Designing a minibinder against a bacterial heme-binding protein

Target, the heme-binding protein: MGLSLTDAQNVVAHAHAKAAELGVRVTVAVVDEGSLLIALGRMDGAPPVSPQIAESKAVGAAMWHRDGAALAEVAKDRPGLFSVADRLVRMPIVPGLGSALIKMDGRVLGAVGVSGAKPEQDLECAEAGLASLQGQHS

Starting design, an 88-residue minibinder: SVDAELLSQEELIDDDGDKYLHLVFRVGDKRVTADVPIDPDDVPEPIEVFLLVLGGDNYALAFEYGKNDNLVFVNLRTGAVSVLVVKK

Backbone model:
């Protein structure tokens, strides 16, 4: 069973709520397990490049089954592999903080990516969005 | 989505005397095999395999191998294993 549009929209909304709490403006993107875009929300005033980067972070996490920190390690340790793999997917991949895998019952359902603030703040927003799905089951 | 794990790695020689790797992977609950041509001078080395989701149900196994750091991709979408050997 895959990630629904409603679930993806809840992730975006909760990530936006965290961004507002932090006083930052971000774009949030949610992709499915095949790295295809489900939902994207750009806050008013989020940097112009943030939609592309947020989607790239989500796609990268789904593609590699790794959050942004782990993906940055791959890019550092295996730059040749990362560069060629980057050309095989639908968009360039930005490694770094600001993404999280969406898992249920140990399965990857997709990923969330956030861009527009400091890397650590992007990650906080992504994690808050992810937590919205865990709350649905408690 | 699924994980991938290298289960075994064996250097073999074909009927023409050319060396290749016979690799067995676990991809989710399935076994996937790949035969990868290698240079005569390559020595056995550990392989760290990555499962890549290229889009939709298009998956590949990827790793580096050999003294020239050849990039190997095994595409899973077609239901058959294909081997990509990239030489510098």
């Amino acid at each position: 069973m895959g990630l629904s549009l409603t679930d993806a929209q809840n992730v975006v909304a909760h990530a936006h709520a965290k961004a507002a709490e932090l006083g930052v403006r971000v774009t949030v993107a949610v992709v499915d397990e095949g790295s295809l875009l489900i939902a994207l929300g750009r806050m008013d005033g989020a940097p112009p490049v943030s939609p592309q980067i947020a989607e790239s972070k989500a796609v990268g996490a789904a593609m590699w089954h790794r959050d942004g920190a782990a993906l940055a390690e791959v890019a550092k340790d295996r730059p040749g592999l990362f560069s060629v793999a980057d050309r095989l997917v639908r968009m360039p991949i930005v490694p770094g903080l600001g993404s999280a895998l969406i898992k249920m019952d140990g399965r990857v359902l997709g990923a969330v990516g956030v861009s527009g603030a400091k890397p650590e703040q992007d990650l906080e927003c992504a994690e808050a969005g992810l937590a919205s799905l865990q709350g649905q089951h408690s | 989505s699924v994980d991938a794990e290298l289960l075994s790695q064996e250097e073999l020689i074909d009927d023409d005397g050319d060396k290749y790797l016979h690799l067995v992977f676990r991809v989710g609950d399935k076994r996937v095999t790949a035969d990868v041509p290698i240079d005569p001078d390559d020595v056995p080395e550990p392989i760290e395999v990555f499962l890549l989701v290229l889009g939709g149900d298009n998956y590949a196994l990827a790793f580096e191998y050999g003294k020239n750091d050849n990039l190997v991709f095994v595409n899973l979408r077609t239901g058959a294993v294909s081997v990509l050997v990239v030489k510098k």

The target site combines largely hydrophobic helical residues, including Met63, Trp64, Val74, Leu81, Val84 and Leu88, with loops carrying Gly34, His65, Arg66 and Arg78. The binder meets it mainly with strands 4 to 6, and its Glu48 and Glu64 both form salt bridges with target Arg78. All structures and binding effects here are computed predictions, not experimental findings.

Each variant is made from the running best, initially the starting design, and compared with it. Replacements are always in the binder.

Does Phe50 to Ile, with Leu51 to Asp, disrupt association with the target?

Prediction: Yes, severely, and no reliable bound structure emerges. Phe50, on strand 4, rests against target Trp64, Arg66, Val74, Arg78 and Leu81, while Leu51 only grazes target Met63 and Trp64. Losing the broad ring or adding a charge beside it could each be responsible.

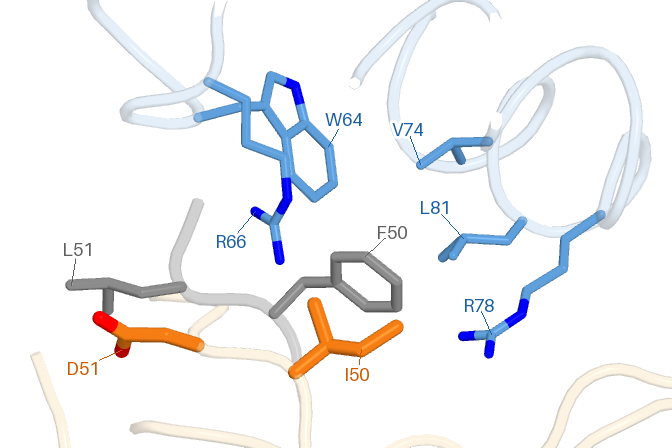
Phe50 to Ile and Leu51 to Asp near target Trp64, Arg66, Val74, Arg78 and Leu81, with old side chains gray, new ones orange and target residues blue. In every panel, a dashed line is a polar contact in that particular model; the text follows the consensus of the predictions, so the two can differ.

What's the binding outcome of Phe50 to Trp together with Val53 to Leu?

Prediction: A large reduction, with no dependable placement on the target. Tryptophan may be too bulky for the space Phe50 fills. However, Val53 on the same strand touches target Gly34 and Met63 and shares a backbone hydrogen bond with the latter, so its replacement may matter too.

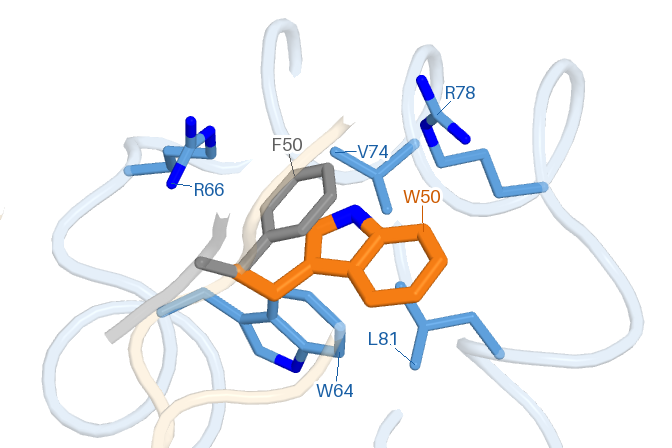
Phe50 to Trp, laid onto the earlier pose, among target Trp64, Arg66, Val74, Arg78 and Leu81.

In what direction, if any, would Asp3 to Gly and Phe63 to Tyr move binding?

Prediction: Sharply downward, leaving the bound arrangement uncertain. Asp3, in a loop, has no lasting target contact, and Phe63, on strand 5, only brushes target Leu81. These sparse contacts do not explain the loss.

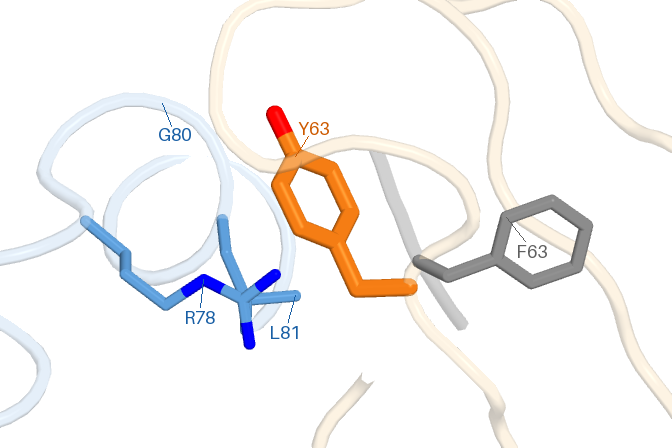
Phe63 to Tyr near target Arg78, Gly80 and Leu81.

Does Asp69 to Tyr improve complementarity at the interface?

Prediction: Yes, binding improves. Asp69, on strand 6, makes no consistent contact, whereas tyrosine lies against target Gly80, Leu81 and Val84. A ring probably suits this nonpolar surface better than a short, charged side chain. Elsewhere, the binder gives up its contacts with target Gly34, while its Val53, Ala62 and Leu71 reach target His65, Leu81 and Leu88, respectively. This variant becomes the running best.

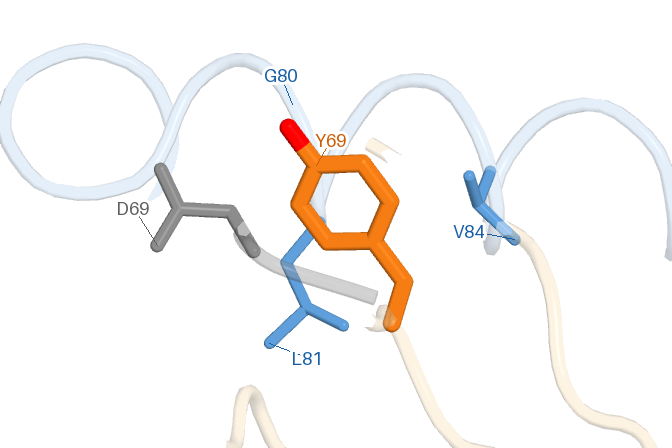
Asp69 to Tyr beside target Gly80, Leu81 and Val84, with the old binder laid onto the new pose.

What's Glu64 to Val likely to do to binding?

Prediction: Likely diminish it greatly, with no trustworthy complex. Glu64, on strand 5, pairs with target Arg78 and leans on target Leu81. Valine cannot form that salt bridge, which probably accounts for part of the loss.

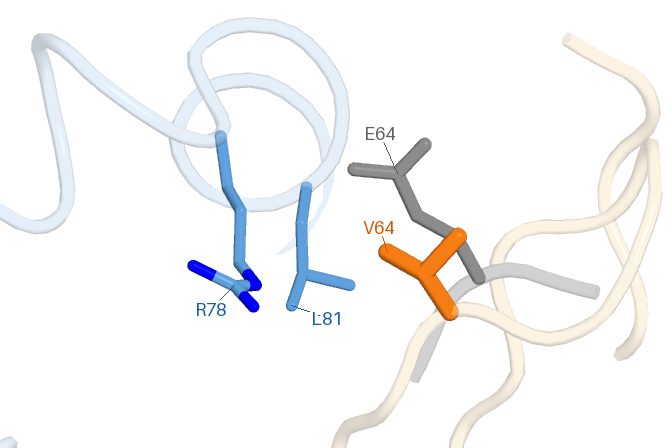
Glu64 to Val near target Arg78 and Leu81.

Does Phe50 to Tyr, combined with Leu71 to Lys, improve binding?

Prediction: No, it makes binding much worse, and the model cannot settle on a pose. Tyrosine adds a hydroxyl in the closely surrounded Phe50 position, and lysine puts a charge on strand 6 where Leu71 meets target Leu88. Either could be costly.

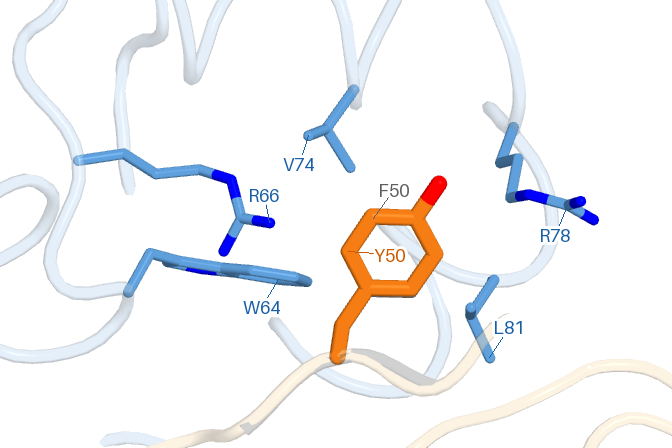
Phe50 to Tyr, laid onto the earlier pose, among target Trp64, Arg66, Val74, Arg78 and Leu81.

Does Val86 to Ala disrupt association with the target?

Prediction: No, association is promoted. Val86, on strand 7, touches target Val84, and alanine loses that contact. Meanwhile binder Leu54 reaches target Leu88, and binder Ser1 hydrogen-bonds to the backbone of target Val108. The smaller side chain may let the binder settle differently. This is the new running best.

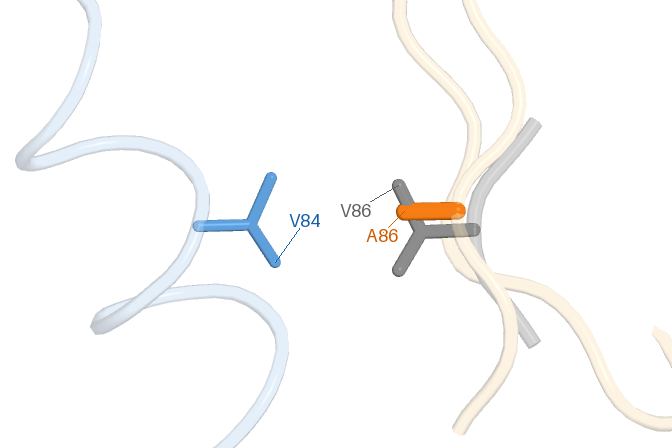
Val86 to Ala beside target Val84.

What's the binding outcome of Leu52 to Val?

Prediction: A large reduction. Both side chains contact target Trp64 from strand 4, but binder Leu54 parts from target Met63 and the Ser1 hydrogen bond disappears. Shorter and branched next to the backbone, valine may seat the strand less well.

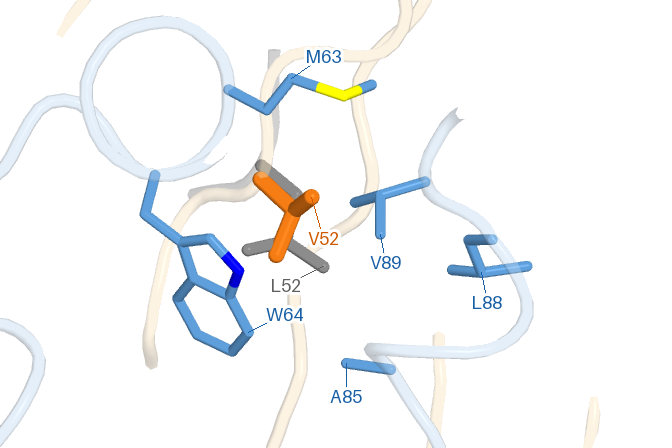
Leu52 to Val near target Met63, Trp64, Ala85 and Leu88.

Which way, if any, would Glu48 to Gln and Glu64 to His move binding?

Prediction: Steeply downward. Both salt bridges to target Arg78 vanish. In its loop, Gln48 still hydrogen-bonds to the arginine, while His64 only skims it and target Leu81. Polar groups without negative charge seem to be poor substitutes.

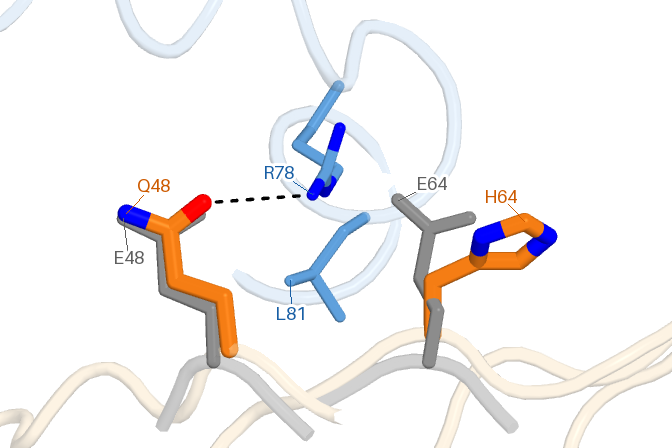
Glu48 to Gln and Glu64 to His near target Arg78 and Leu81.

Does Leu52 to Met improve complementarity with the target?

Prediction: No, binding worsens. Methionine keeps the contact with target Trp64 and extends to target Ala85, but binder Leu54 again leaves target Met63. Leucine's shape may matter more than extra reach.

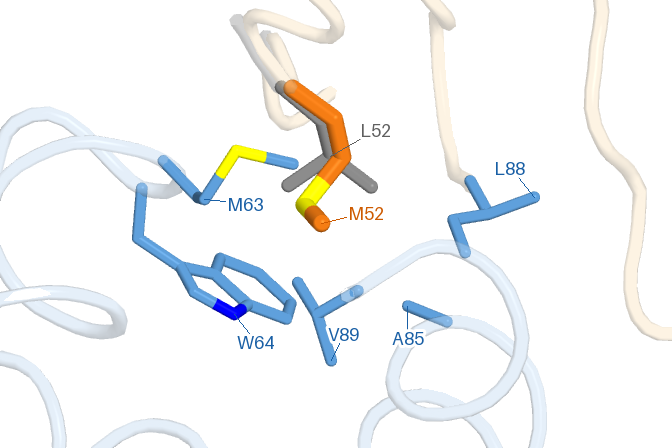
Leu52 to Met near target Met63, Trp64, Ala85 and Leu88.

What are Glu48 to Lys and Leu71 to Val likely to do to binding?

Prediction: Likely diminish it. Lys48 lies against target Arg78, putting like charges where there was a salt bridge. Val71 retains target Leu88 but, unlike leucine, misses target Val84. Binder Leu54 also loses target Met63 and Leu88. Both replacements plausibly contribute.

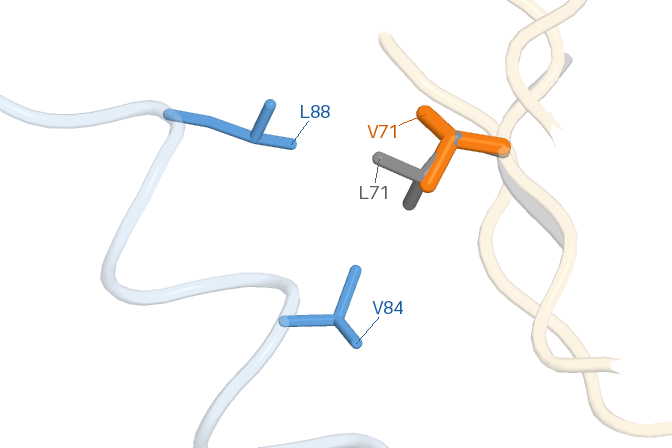
Leu71 to Val beside target Val84 and Leu88.

Does Glu48 to Ala, paired with Glu64 to Lys, improve binding?

Prediction: No, binding is far worse, and no convincing complex forms. Target Arg78 loses both acidic partners, and the incoming lysine may repel it.

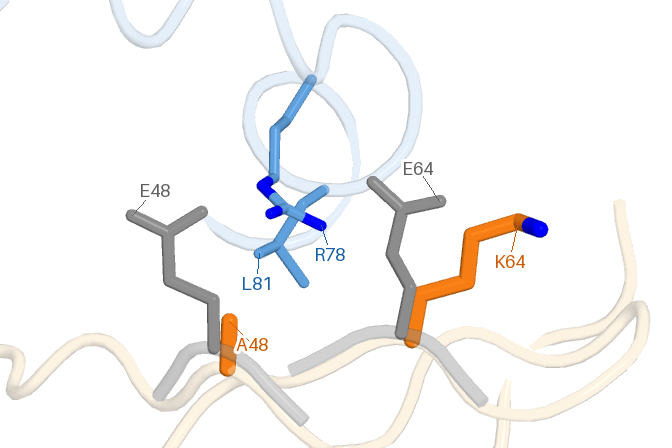
Glu48 to Ala and Glu64 to Lys near target Arg78 and Leu81.

Does Phe73 to Met, with Leu84 to Gln, disrupt association?

Prediction: No, association is strongly promoted. On strand 6, Met73 contacts target Leu88 just as phenylalanine does. On strand 7, binder Leu84 has no regular partner, while glutamine lightly touches target Arg87. Binder Ala86 now meets target Val84, and the Ser1 hydrogen bond goes. Flexible methionine may fit more comfortably, and glutamine may suit a charged neighbor, but these modest contact changes neither explain so large a gain nor single out one replacement. Both carry forward in the running best.

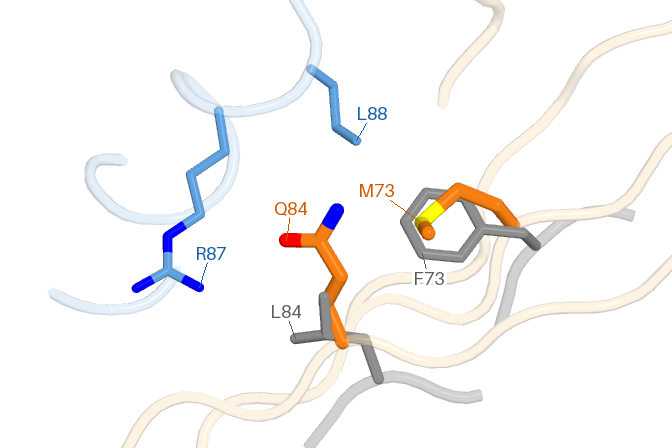
Phe73 to Met and Leu84 to Gln near target Arg87 and Leu88.

What's the binding outcome of Glu64 to Ala plus Leu71 to Phe?

Prediction: A reduction. Ala64 gives up the salt bridge to target Arg78 and only grazes target Leu81. Phe71 adds target Leu81 and Ala85 to leucine's partners, Val84 and Leu88, while binder Leu54 and Ala86 lose target Met63 and Val84, respectively. The ring's broader coverage apparently does not offset these losses.

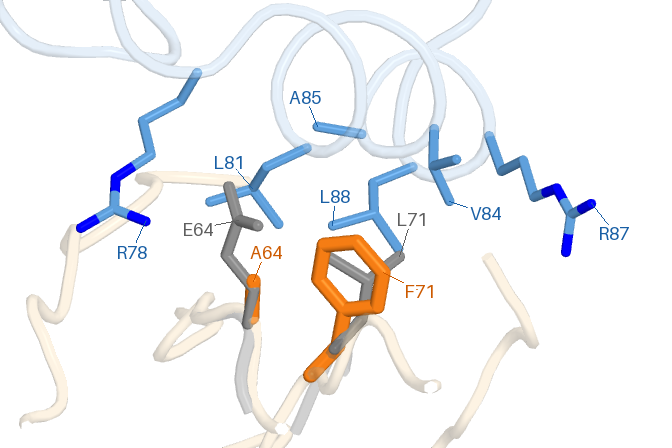
Glu64 to Ala and Leu71 to Phe near target Arg78, Leu81, Val84, Ala85 and Leu88.

In what direction, if any, would Leu52 to Trp move binding?

Prediction: Far downward. Beyond target Trp64, the new ring reaches Met63, Leu81, Val84, Ala85 and Leu88. Yet binder Leu54 loses target Met63 and Leu88, and binder Glu48 sits less closely against target Arg78. The bulk probably displaces neighboring contacts.

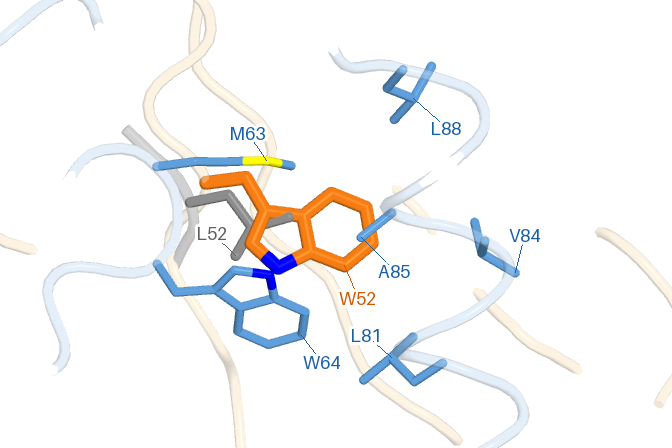
Leu52 to Trp among target Met63, Trp64, Leu81, Val84, Ala85 and Leu88.

Do Glu48 to His and Leu52 to Met improve complementarity?

Prediction: No, binding worsens greatly. His48 makes only glancing contact with target Arg78, and no salt bridge. Met52 adds target Ala85 and Leu88, but binder Leu54 loses target Met63, as with every Leu52 replacement tried. Methionine alone costs less in an earlier design, suggesting that histidine adds to the penalty.

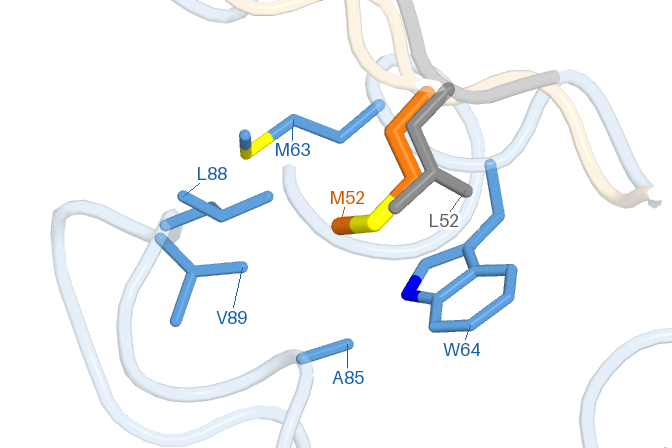
Leu52 to Met close to target Met63, Trp64, Ala85 and Leu88.

What's Glu64 to Ala, on its own, likely to do to binding?

Prediction: Likely diminish it. Alanine loses target Arg78 and just brushes target Leu81, although binder Leu52 gains target Met63. This supports a role for the salt bridge and shows that the loss with Ala64 does not require Phe71. Valine's harsher result in an earlier design may reflect an added cost of its branching.

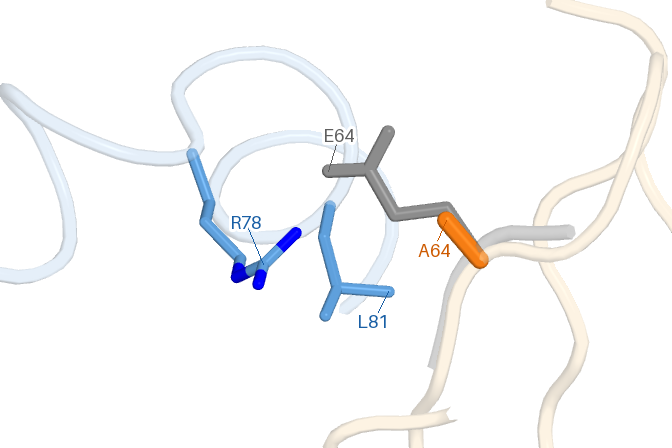
Glu64 to Ala near target Arg78 and Leu81.

The overall best design carries Asp69 to Tyr, Val86 to Ala, Phe73 to Met and Leu84 to Gln. It is predicted to bind far better than the start, through a confidently modelled interface.

Final sequence: SVDAELLSQEELIDDDGDKYLHLVFRVGDKRVTADVPIDPDDVPEPIEVFLLVLGGDNYALAFEYGKNYNLVMVNLRTGAVSVQVAKK

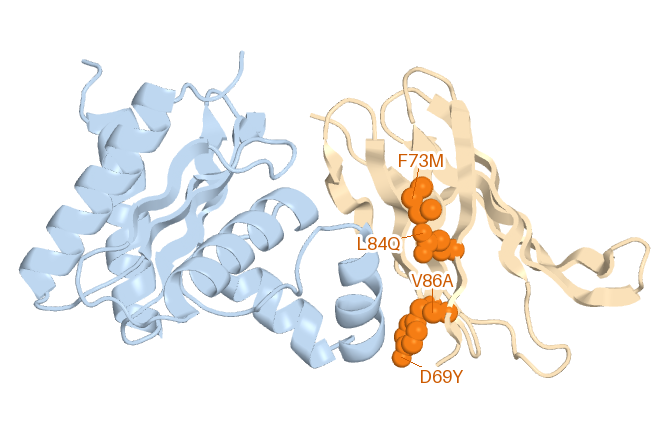
The whole final complex, with the target pale blue, the binder pale orange and side chains that differ from the start as orange spheres.

For this target, the predictions favor well-fitted hydrophobic side chains beside an acidic pair, binder Glu48 and Glu64, facing target Arg78. On strand 4, they favor Leu52 against target Trp64, Leu54 against target Met63 and Leu88, and the backbone bond from Val53 to target Met63. Binder Phe50, between target Trp64 and Leu81, looks worth keeping, though it is never replaced alone.

Along the target's Gly80 to Leu88 stretch, the predictions favor aromatic Tyr69, medium-sized Leu71, small Ala86 and, as a pair, flexible Met73 and polar Gln84 in the binder. They argue against removing or reversing the negative charge near target Arg78, reshaping binder Leu52, and adding bulk merely to touch more of the target.